Our target was the flavin prenyltransferase UbiX from Euryarchaeota, an enzyme that makes a prenylated flavin cofactor.

Target sequence: MTDRVIVGVTGATGQAYAVSALELLDRTDVDVHLIVSDAARVTLRQETDYAVGDLLELGDTVHDIDNIGAKTASGSFRTAGMLITPCSMKTLAAIAHGYSGNLITRSADVTLKERRPLVLMPRESPFNRIHLENMLTVTDAGGIVVPPFPSFYQRPDSVEEMVDTTMKRALSQLGVDLEHDEWDGVGA

We began with an 88-residue helical minibinder: QNFFAGDPSAQRYLRAIAAYDALDGDPRKFLAYLRENISAEELREIMEARVKIYDRWDALLASGERIPFYDFLVEAFGEDEIEEILRN

Predicted structure:
Amino acid sequence: MTDRVIVGVTGATGQAYAVSALELLDRTDVDVHLIVSDAARVTLRQETDYAVGDLLELGDTVHDIDNIGAKTASGSFRTAGMLITPCSMKTLAAIAHGYSGNLITRSADVTLKERRPLVLMPRESPFNRIHLENMLTVTDAGGIVVPPFPSFYQRPDSVEEMVDTTMKRALSQLGVDLEHDEWDGVGA
Amino acid sequence: QNFFAGDPSAQRYLRAIAAYDALDGDPRKFLAYLRENISAEELREIMEARVKIYDRWDALLASGERIPFYDFLVEAFGEDEIEEILRN
């Protein structure tokens, strides 16, 4: 198997997005390299029924966030890209300013340097103008920042379905081909 | 019903969604649109309105109602207001 992605999970609201992304990836042959921040471990327990261990089991390889020497920090470790979901505003700011203080931010820096897709899902509500400028800075550096706004053509019956649809779109940016609902956009 | 009709911050949130869709869901163009067209105060109001809107939708789902988010928005703003905003 040659397809490989890095998934970073940080301590922001919206841990259901991390669960959705990892469950979707688990249905594929993609080699998932998972990094979970300490803050994310707390937030996951507060927002979901997932135990931290259950989330970690969805990763094929789990890296310690403090291990800046891990394979994900090396450009020679080939990946299809990196997804950070949810992406805290602290992590967004660090990436926007080139501050690689942990394995998530270092892996993101390597991903951008190697011109691989870096997809961030910032999850702060409400976010302010400073956060917006950081999103634009990462965008200008070649990252893909998915803002927390739905399209009008979403038709989810539940929050869970909305999350899954959003994550399928994010994963498609990494070249992960998941089954799409053919009915998503009448006339689109 | 009509929970957000005439609410300026909720209308701004809805207009932001419409703008995102009009930009073909392109994140780069949409982030640039926000910087160029939305003041810092307006952005705060939009994001606070988002919380109120999702909280209301989630409350309906928790009560056992099965309503897609788009249909919820139509109910929450009223058909006339939704059509006016989406048309622009």

The site centred on a target loop rich in prolines and aromatics, from I144 to S158. Beside it lay the target's E124–N128 loop, a helix carrying R129, L132, E133 and L136, and another carrying V159 and M162. Every structure and binding effect described here was computed, and none was measured. All mutations were in the binder, and each design was built on and compared with the current lead, initially the starting sequence.

## Design 1: Position 58

D58E was predicted to bind more tightly. In the binder's third helix, aspartate had only grazed target V159, whereas glutamate rested against it. The extra methylene probably supplied reach without changing the charge. This became the current lead.

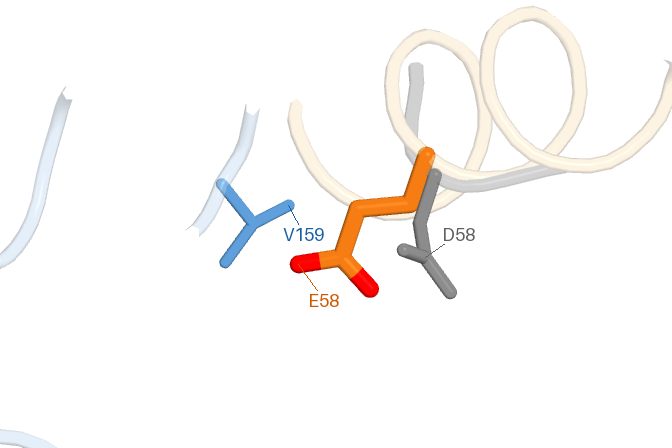
D58E beside target V159, with the old side chain in gray, the new one in orange and target residues in blue. Here and below, any dashes link polar atoms that lie close in one sampled model; the description keeps to bonds found in a majority of the models.

## Design 2: Position 35

R35L was expected to reduce affinity sharply. Arginine, in the second helix, had formed a salt bridge with target E133. Leucine kept the backbone hydrogen bond to target R129 and touched L132, E133 and L136, but that nonpolar contact apparently could not replace the charge pair.

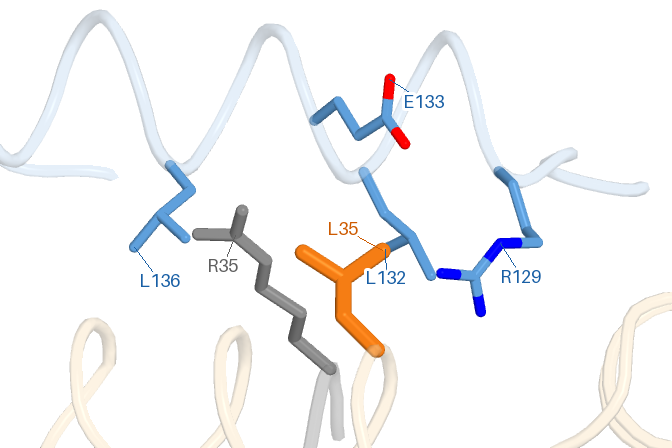
R35L with target R129, L132, E133 and L136.

## Design 3: Positions 18, 51, 57 and 70

A18M/V51Y/W57N/Y70F badly underperformed in silico. No reliable complex emerged, so there were no new contacts to inspect. Binder W57 had lain against target P156 and M162, and Y70 against target F152 and R155, while A18 and V51 were marginal. Losing the tryptophan's broad surface was a plausible cause, though it was not isolated.

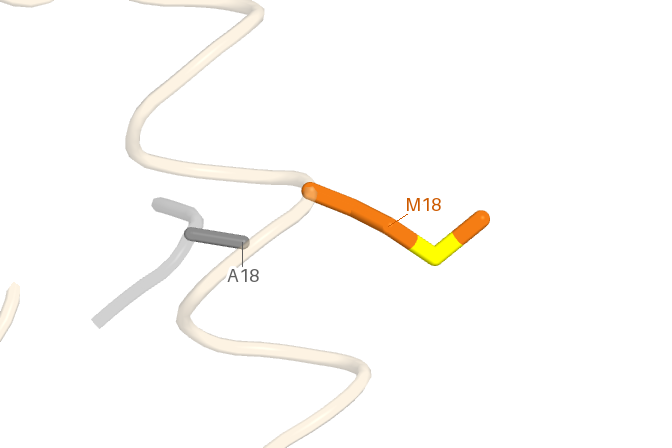
A18M laid onto the earlier pose, with no target residue close enough to draw.

## Design 4: Position 47

M47Q was predicted to impair binding. Methionine, in the third helix, had nestled among target P126, F127 and F149. Glutamine gained a hydrogen bond to the F127 backbone but lost F149, suggesting that the polar bond was poor compensation for aromatic contact.

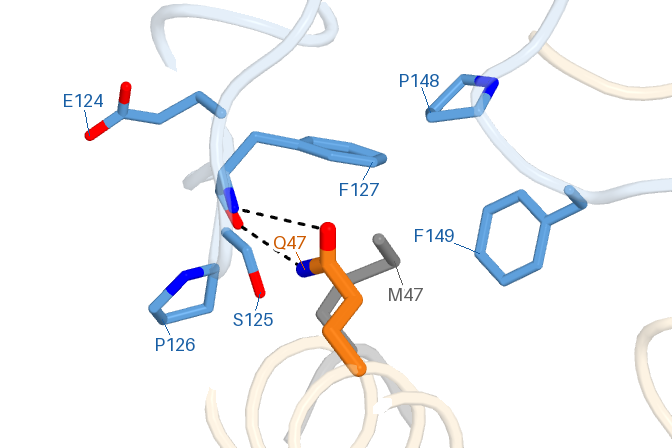
M47Q with target E124–F127, P148 and F149.

## Design 5: Positions 31, 40, 58 and 69

L31A/A40F/E58L/F69I was predicted to bind more weakly. Alanine at 31 gave up a hydrophobic patch of target L132, M135, L136 and V145. Leucine at 58 scarcely reached target V159, and isoleucine at 69 lost target M162. The new F40 met target R129, E133 and L136, but the losses seemed to outweigh that gain.

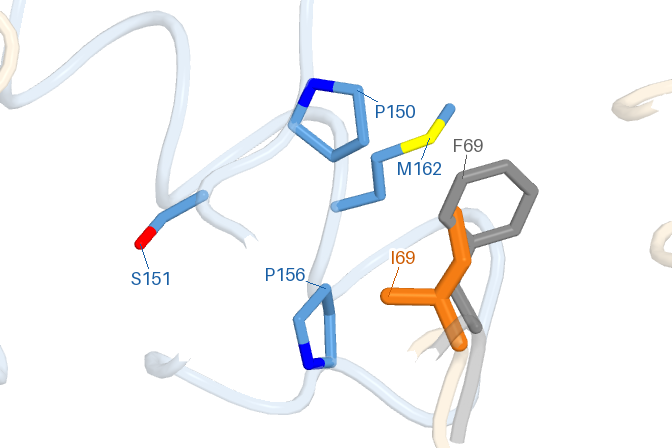
F69I with target P150, S151, P156 and M162.

## Design 6: Positions 34, 40, 71 and 73

L34K/A40H/D71E/L73M was predicted to be strongly deleterious, and the model could not place the binder with confidence. Binder L34 had contacted target L132, L73 had contacted target F152, and D71 had paired with target R155; A40 was peripheral. Putting a charge beside L132 was one suspect among the four changes.

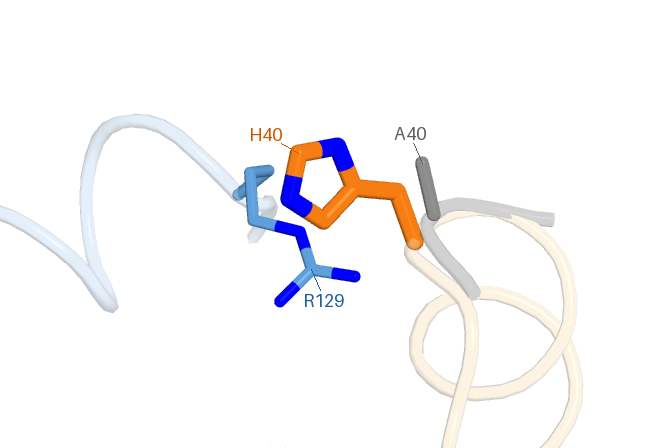
A40H laid onto the earlier pose, near target R129.

## Design 7: Positions 31, 51, 61 and 66

L31F/V51I/L61F/R66N was expected to reduce affinity greatly. The phenylalanines extended their contacts, F31 to target P147 and F61 to target V159, while I51 stayed marginal. However, N66 lost the salt bridge to target D157, and binder I17 and Y20 came away from target F149. Added bulk may have disturbed the fit, but no single mutation could be blamed.

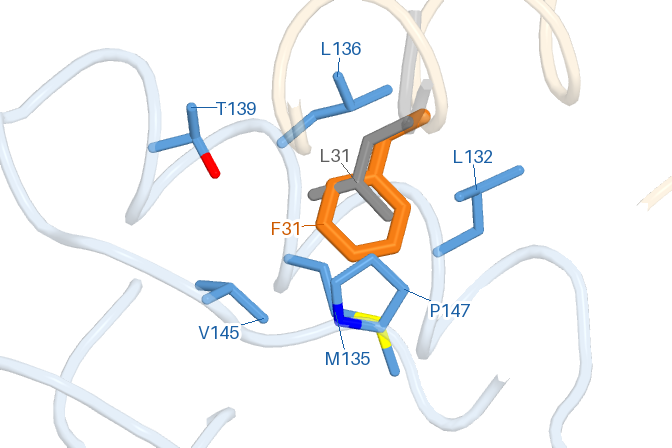
L31F with target L132, M135, L136, T139, V145 and P147.

## Design 8: Position 54

Y54M outperformed the current lead in silico. Both side chains, in the third helix, contacted target M162, and binder D21 gained a hydrogen bond to target S151. Flexible methionine may have fitted more comfortably than a rigid ring, although the contacts did not settle why. Y54M joined D58E in the current lead.

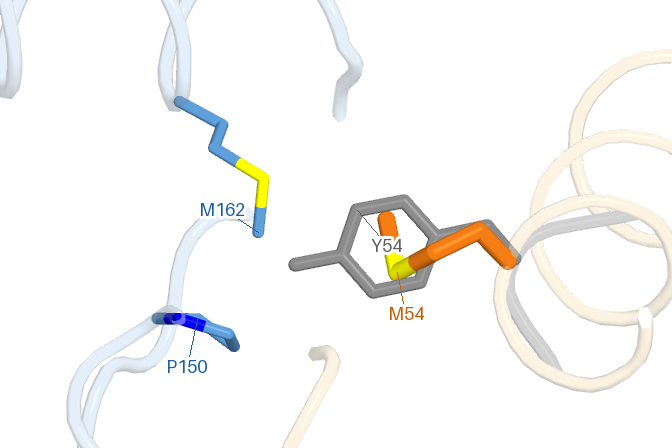
Y54M with target P150 and M162.

## Design 9: Position 47

M47Q, now alongside M54, was again predicted to be deleterious. Glutamine retained target P126 and F127 and lost F149, this time without gaining a hydrogen bond. That strengthened the inference that methionine's nonpolar reach was useful here.

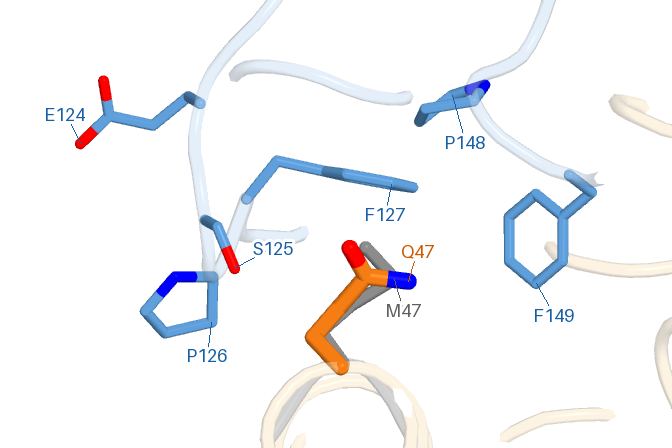
M47Q with target E124–F127, P148 and F149.

## Design 10: Position 57

W57I was predicted to bind far more weakly. Tryptophan had spanned target P156 and M162, whereas isoleucine touched V159 and M162. The whole binder shifted, with D21, P27 and I46 losing their contacts on the target's aromatic loop. Hydrophobicity alone seemed insufficient, and the large ring probably helped set the binder's position.

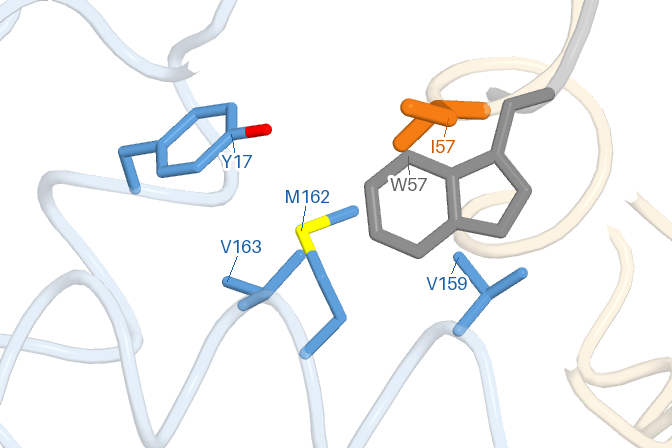
W57I with target Y17, V159, M162 and V163, the old binder laid onto the new pose.

## Design 11: Positions 20, 28, 68 and 82

Y20V/R28N/P68W/I82V was predicted to impair binding severely. Valine at 20 kept target F149 but lost P147, N28 still touched target T139, and V82 made no lasting contact. Tryptophan at 68 spread across target Y153, Q154 and R155, yet binder L14 and I17 lost target F152 and P150, respectively. A looser hold by the first helix may have contributed.

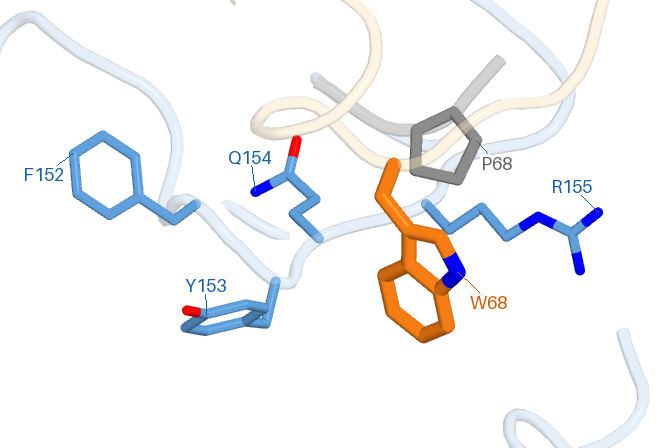
P68W with target F152–R155, the old binder laid onto the new pose.

## Design 12: Position 88

N88Q was predicted to be neutral. Neither amide at the binder's C-terminus made steady contact with the target. The salt bridge between binder R66 and target D157 disappeared without an evident penalty, hinting that it was dispensable. The current lead stayed unchanged.

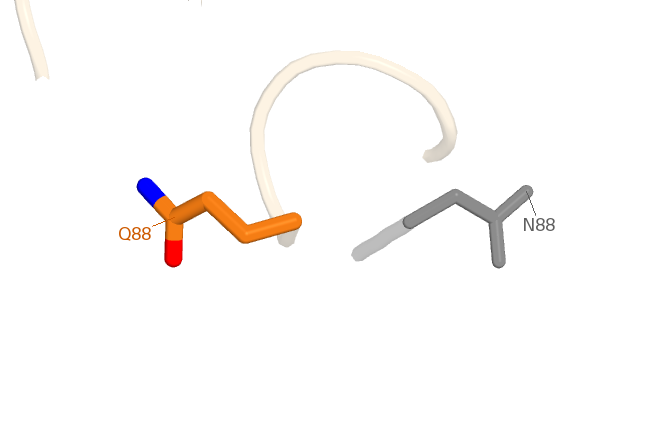
N88Q, with no target residue close enough to draw.

## Design 13: Positions 25, 47, 50 and 60

G25Y/M47Q/R50Q/L60V was expected to enhance affinity. In the loop after the first helix, glycine had made no steady contact; tyrosine now lay against target S151 and Y153 and hydrogen-bonded to the F152 backbone. Q50 kept a hydrogen bond to the target P148 backbone while removing a positive charge near target R123. Q47 bonded to the target F127 backbone, and V60 stayed off the interface.

Since M47Q alone had twice been unfavorable, the new tyrosine or the relieved repulsion may have offset it, or glutamine may have suited its new neighbors. All four mutations entered the current lead, with the credit unresolved.

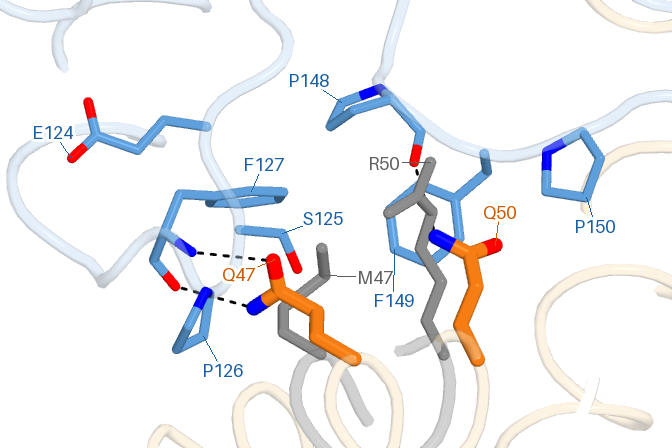
M47Q and R50Q with target E124–F127 and P148–P150.

## Design 14: Positions 21, 35, 43 and 69

D21N/R35A/L43D/F69V was predicted to bind much more weakly, and no dependable binding mode was found. Binder D21 had touched target F152. The other changes removed the salt bridge to target E133, put a charge where leucine had met target F127, and shrank a ring that had contacted target P150, F152 and M162. Any of these could have contributed.

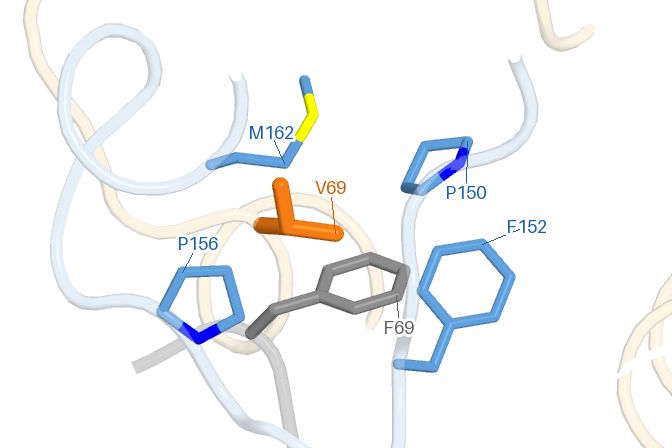
F69V with target P150, F152, P156 and M162.

## Design 15: Position 51

V51H left predicted binding essentially unchanged. Valine, in the third helix, had only brushed target S125, while histidine made closer contact and a hydrogen bond. That bond may merely have replaced one with water. The mutation was not kept.

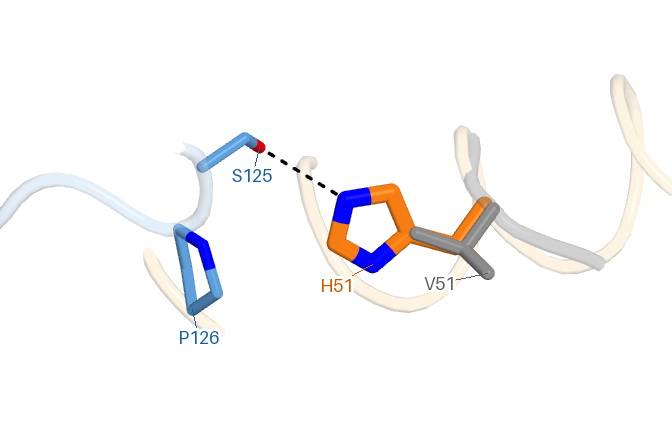
V51H with target S125 and P126.

## Design 16: Position 34

L34K was predicted to be highly deleterious, leaving no trustworthy model of the complex. Leucine, in the second helix, had sat against target L132, and burying a charge there was probably costly. This mutation alone could have accounted for the outcome of design 6.

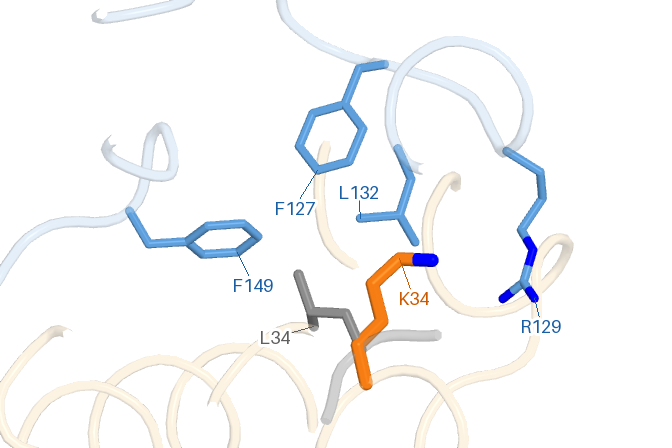
L34K laid onto the earlier pose, near target F127, R129, L132 and F149.

## Design 17: Position 13

Y13L underperformed in silico. Tyrosine, in the first helix, had only skimmed target F149 and P150, while leucine sat more closely against F149. The contacts did not explain the result, though tyrosine may have supported the binder's own fold.

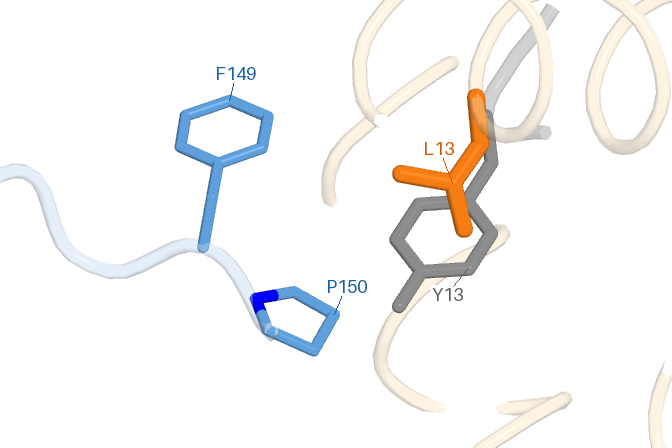
Y13L with target F149 and P150.

## Design 18: Position 35

R35L was expected to reduce affinity on this background too, though less drastically than in design 2. Leucine touched target R129, L132, E133 and L136, but the E133 salt bridge was again gone, and binder L31 again lost target L132. Both comparisons pointed to arginine as the better fit.

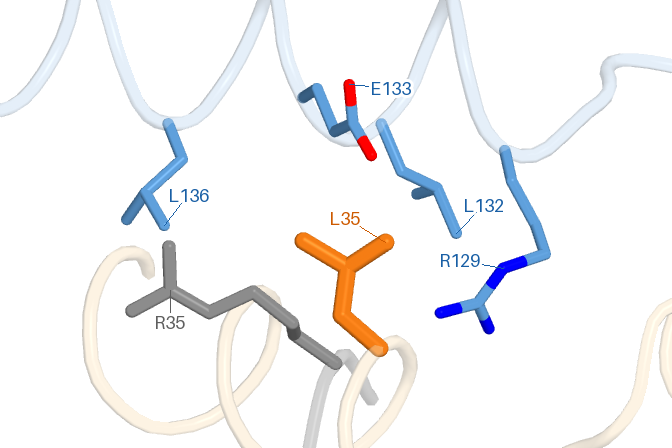
R35L with target R129, L132, E133 and L136.

## What the predictions favored

The best design overall was design 13, carrying G25Y/M47Q/R50Q/Y54M/D58E/L60V. It was predicted to bind far more tightly than the starting design, with a confidently modelled interface.

Final sequence: QNFFAGDPSAQRYLRAIAAYDALDYDPRKFLAYLRENISAEELREIQEAQVKIMDRWEAVLASGERIPFYDFLVEAFGEDEIEEILRN

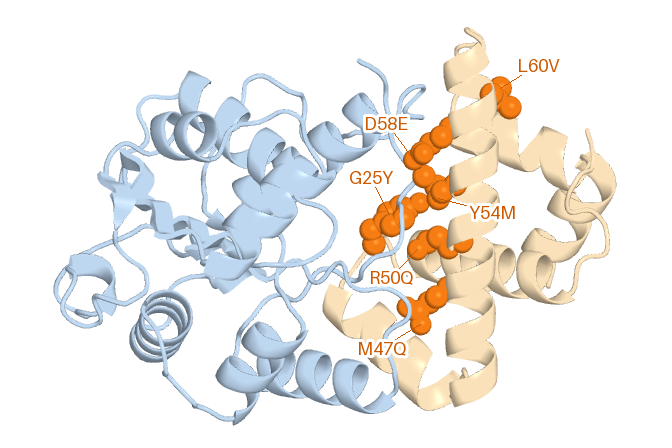
The final complex, with the target in pale blue, the binder in pale orange and side chains that differ from the start as orange spheres.

The clearest predicted preferences were for leucine at binder position 34 against target L132, arginine at 35 opposite target E133, and tryptophan at 57 over target P156 and M162. Methionine at 54 and glutamate at 58 were favored beside target M162 and V159.

Binder Y20, F30, I46, F69 and Y70 covered the target's proline-rich aromatic loop, and L31 covered the patch around target M135, although none was tested alone. Y25 and Q50 were favored only within a combination, and position 47 preferred methionine to glutamine whenever it was changed by itself.

The predictions argued against putting a charge at 34, shrinking the ring at 57 or trading the salt bridge at 35 for nonpolar contact. Extra contacts alone were no guarantee of improvement. They favored a binder that kept the target's hydrophobic surface covered with well-fitted side chains and matched the charges beside it.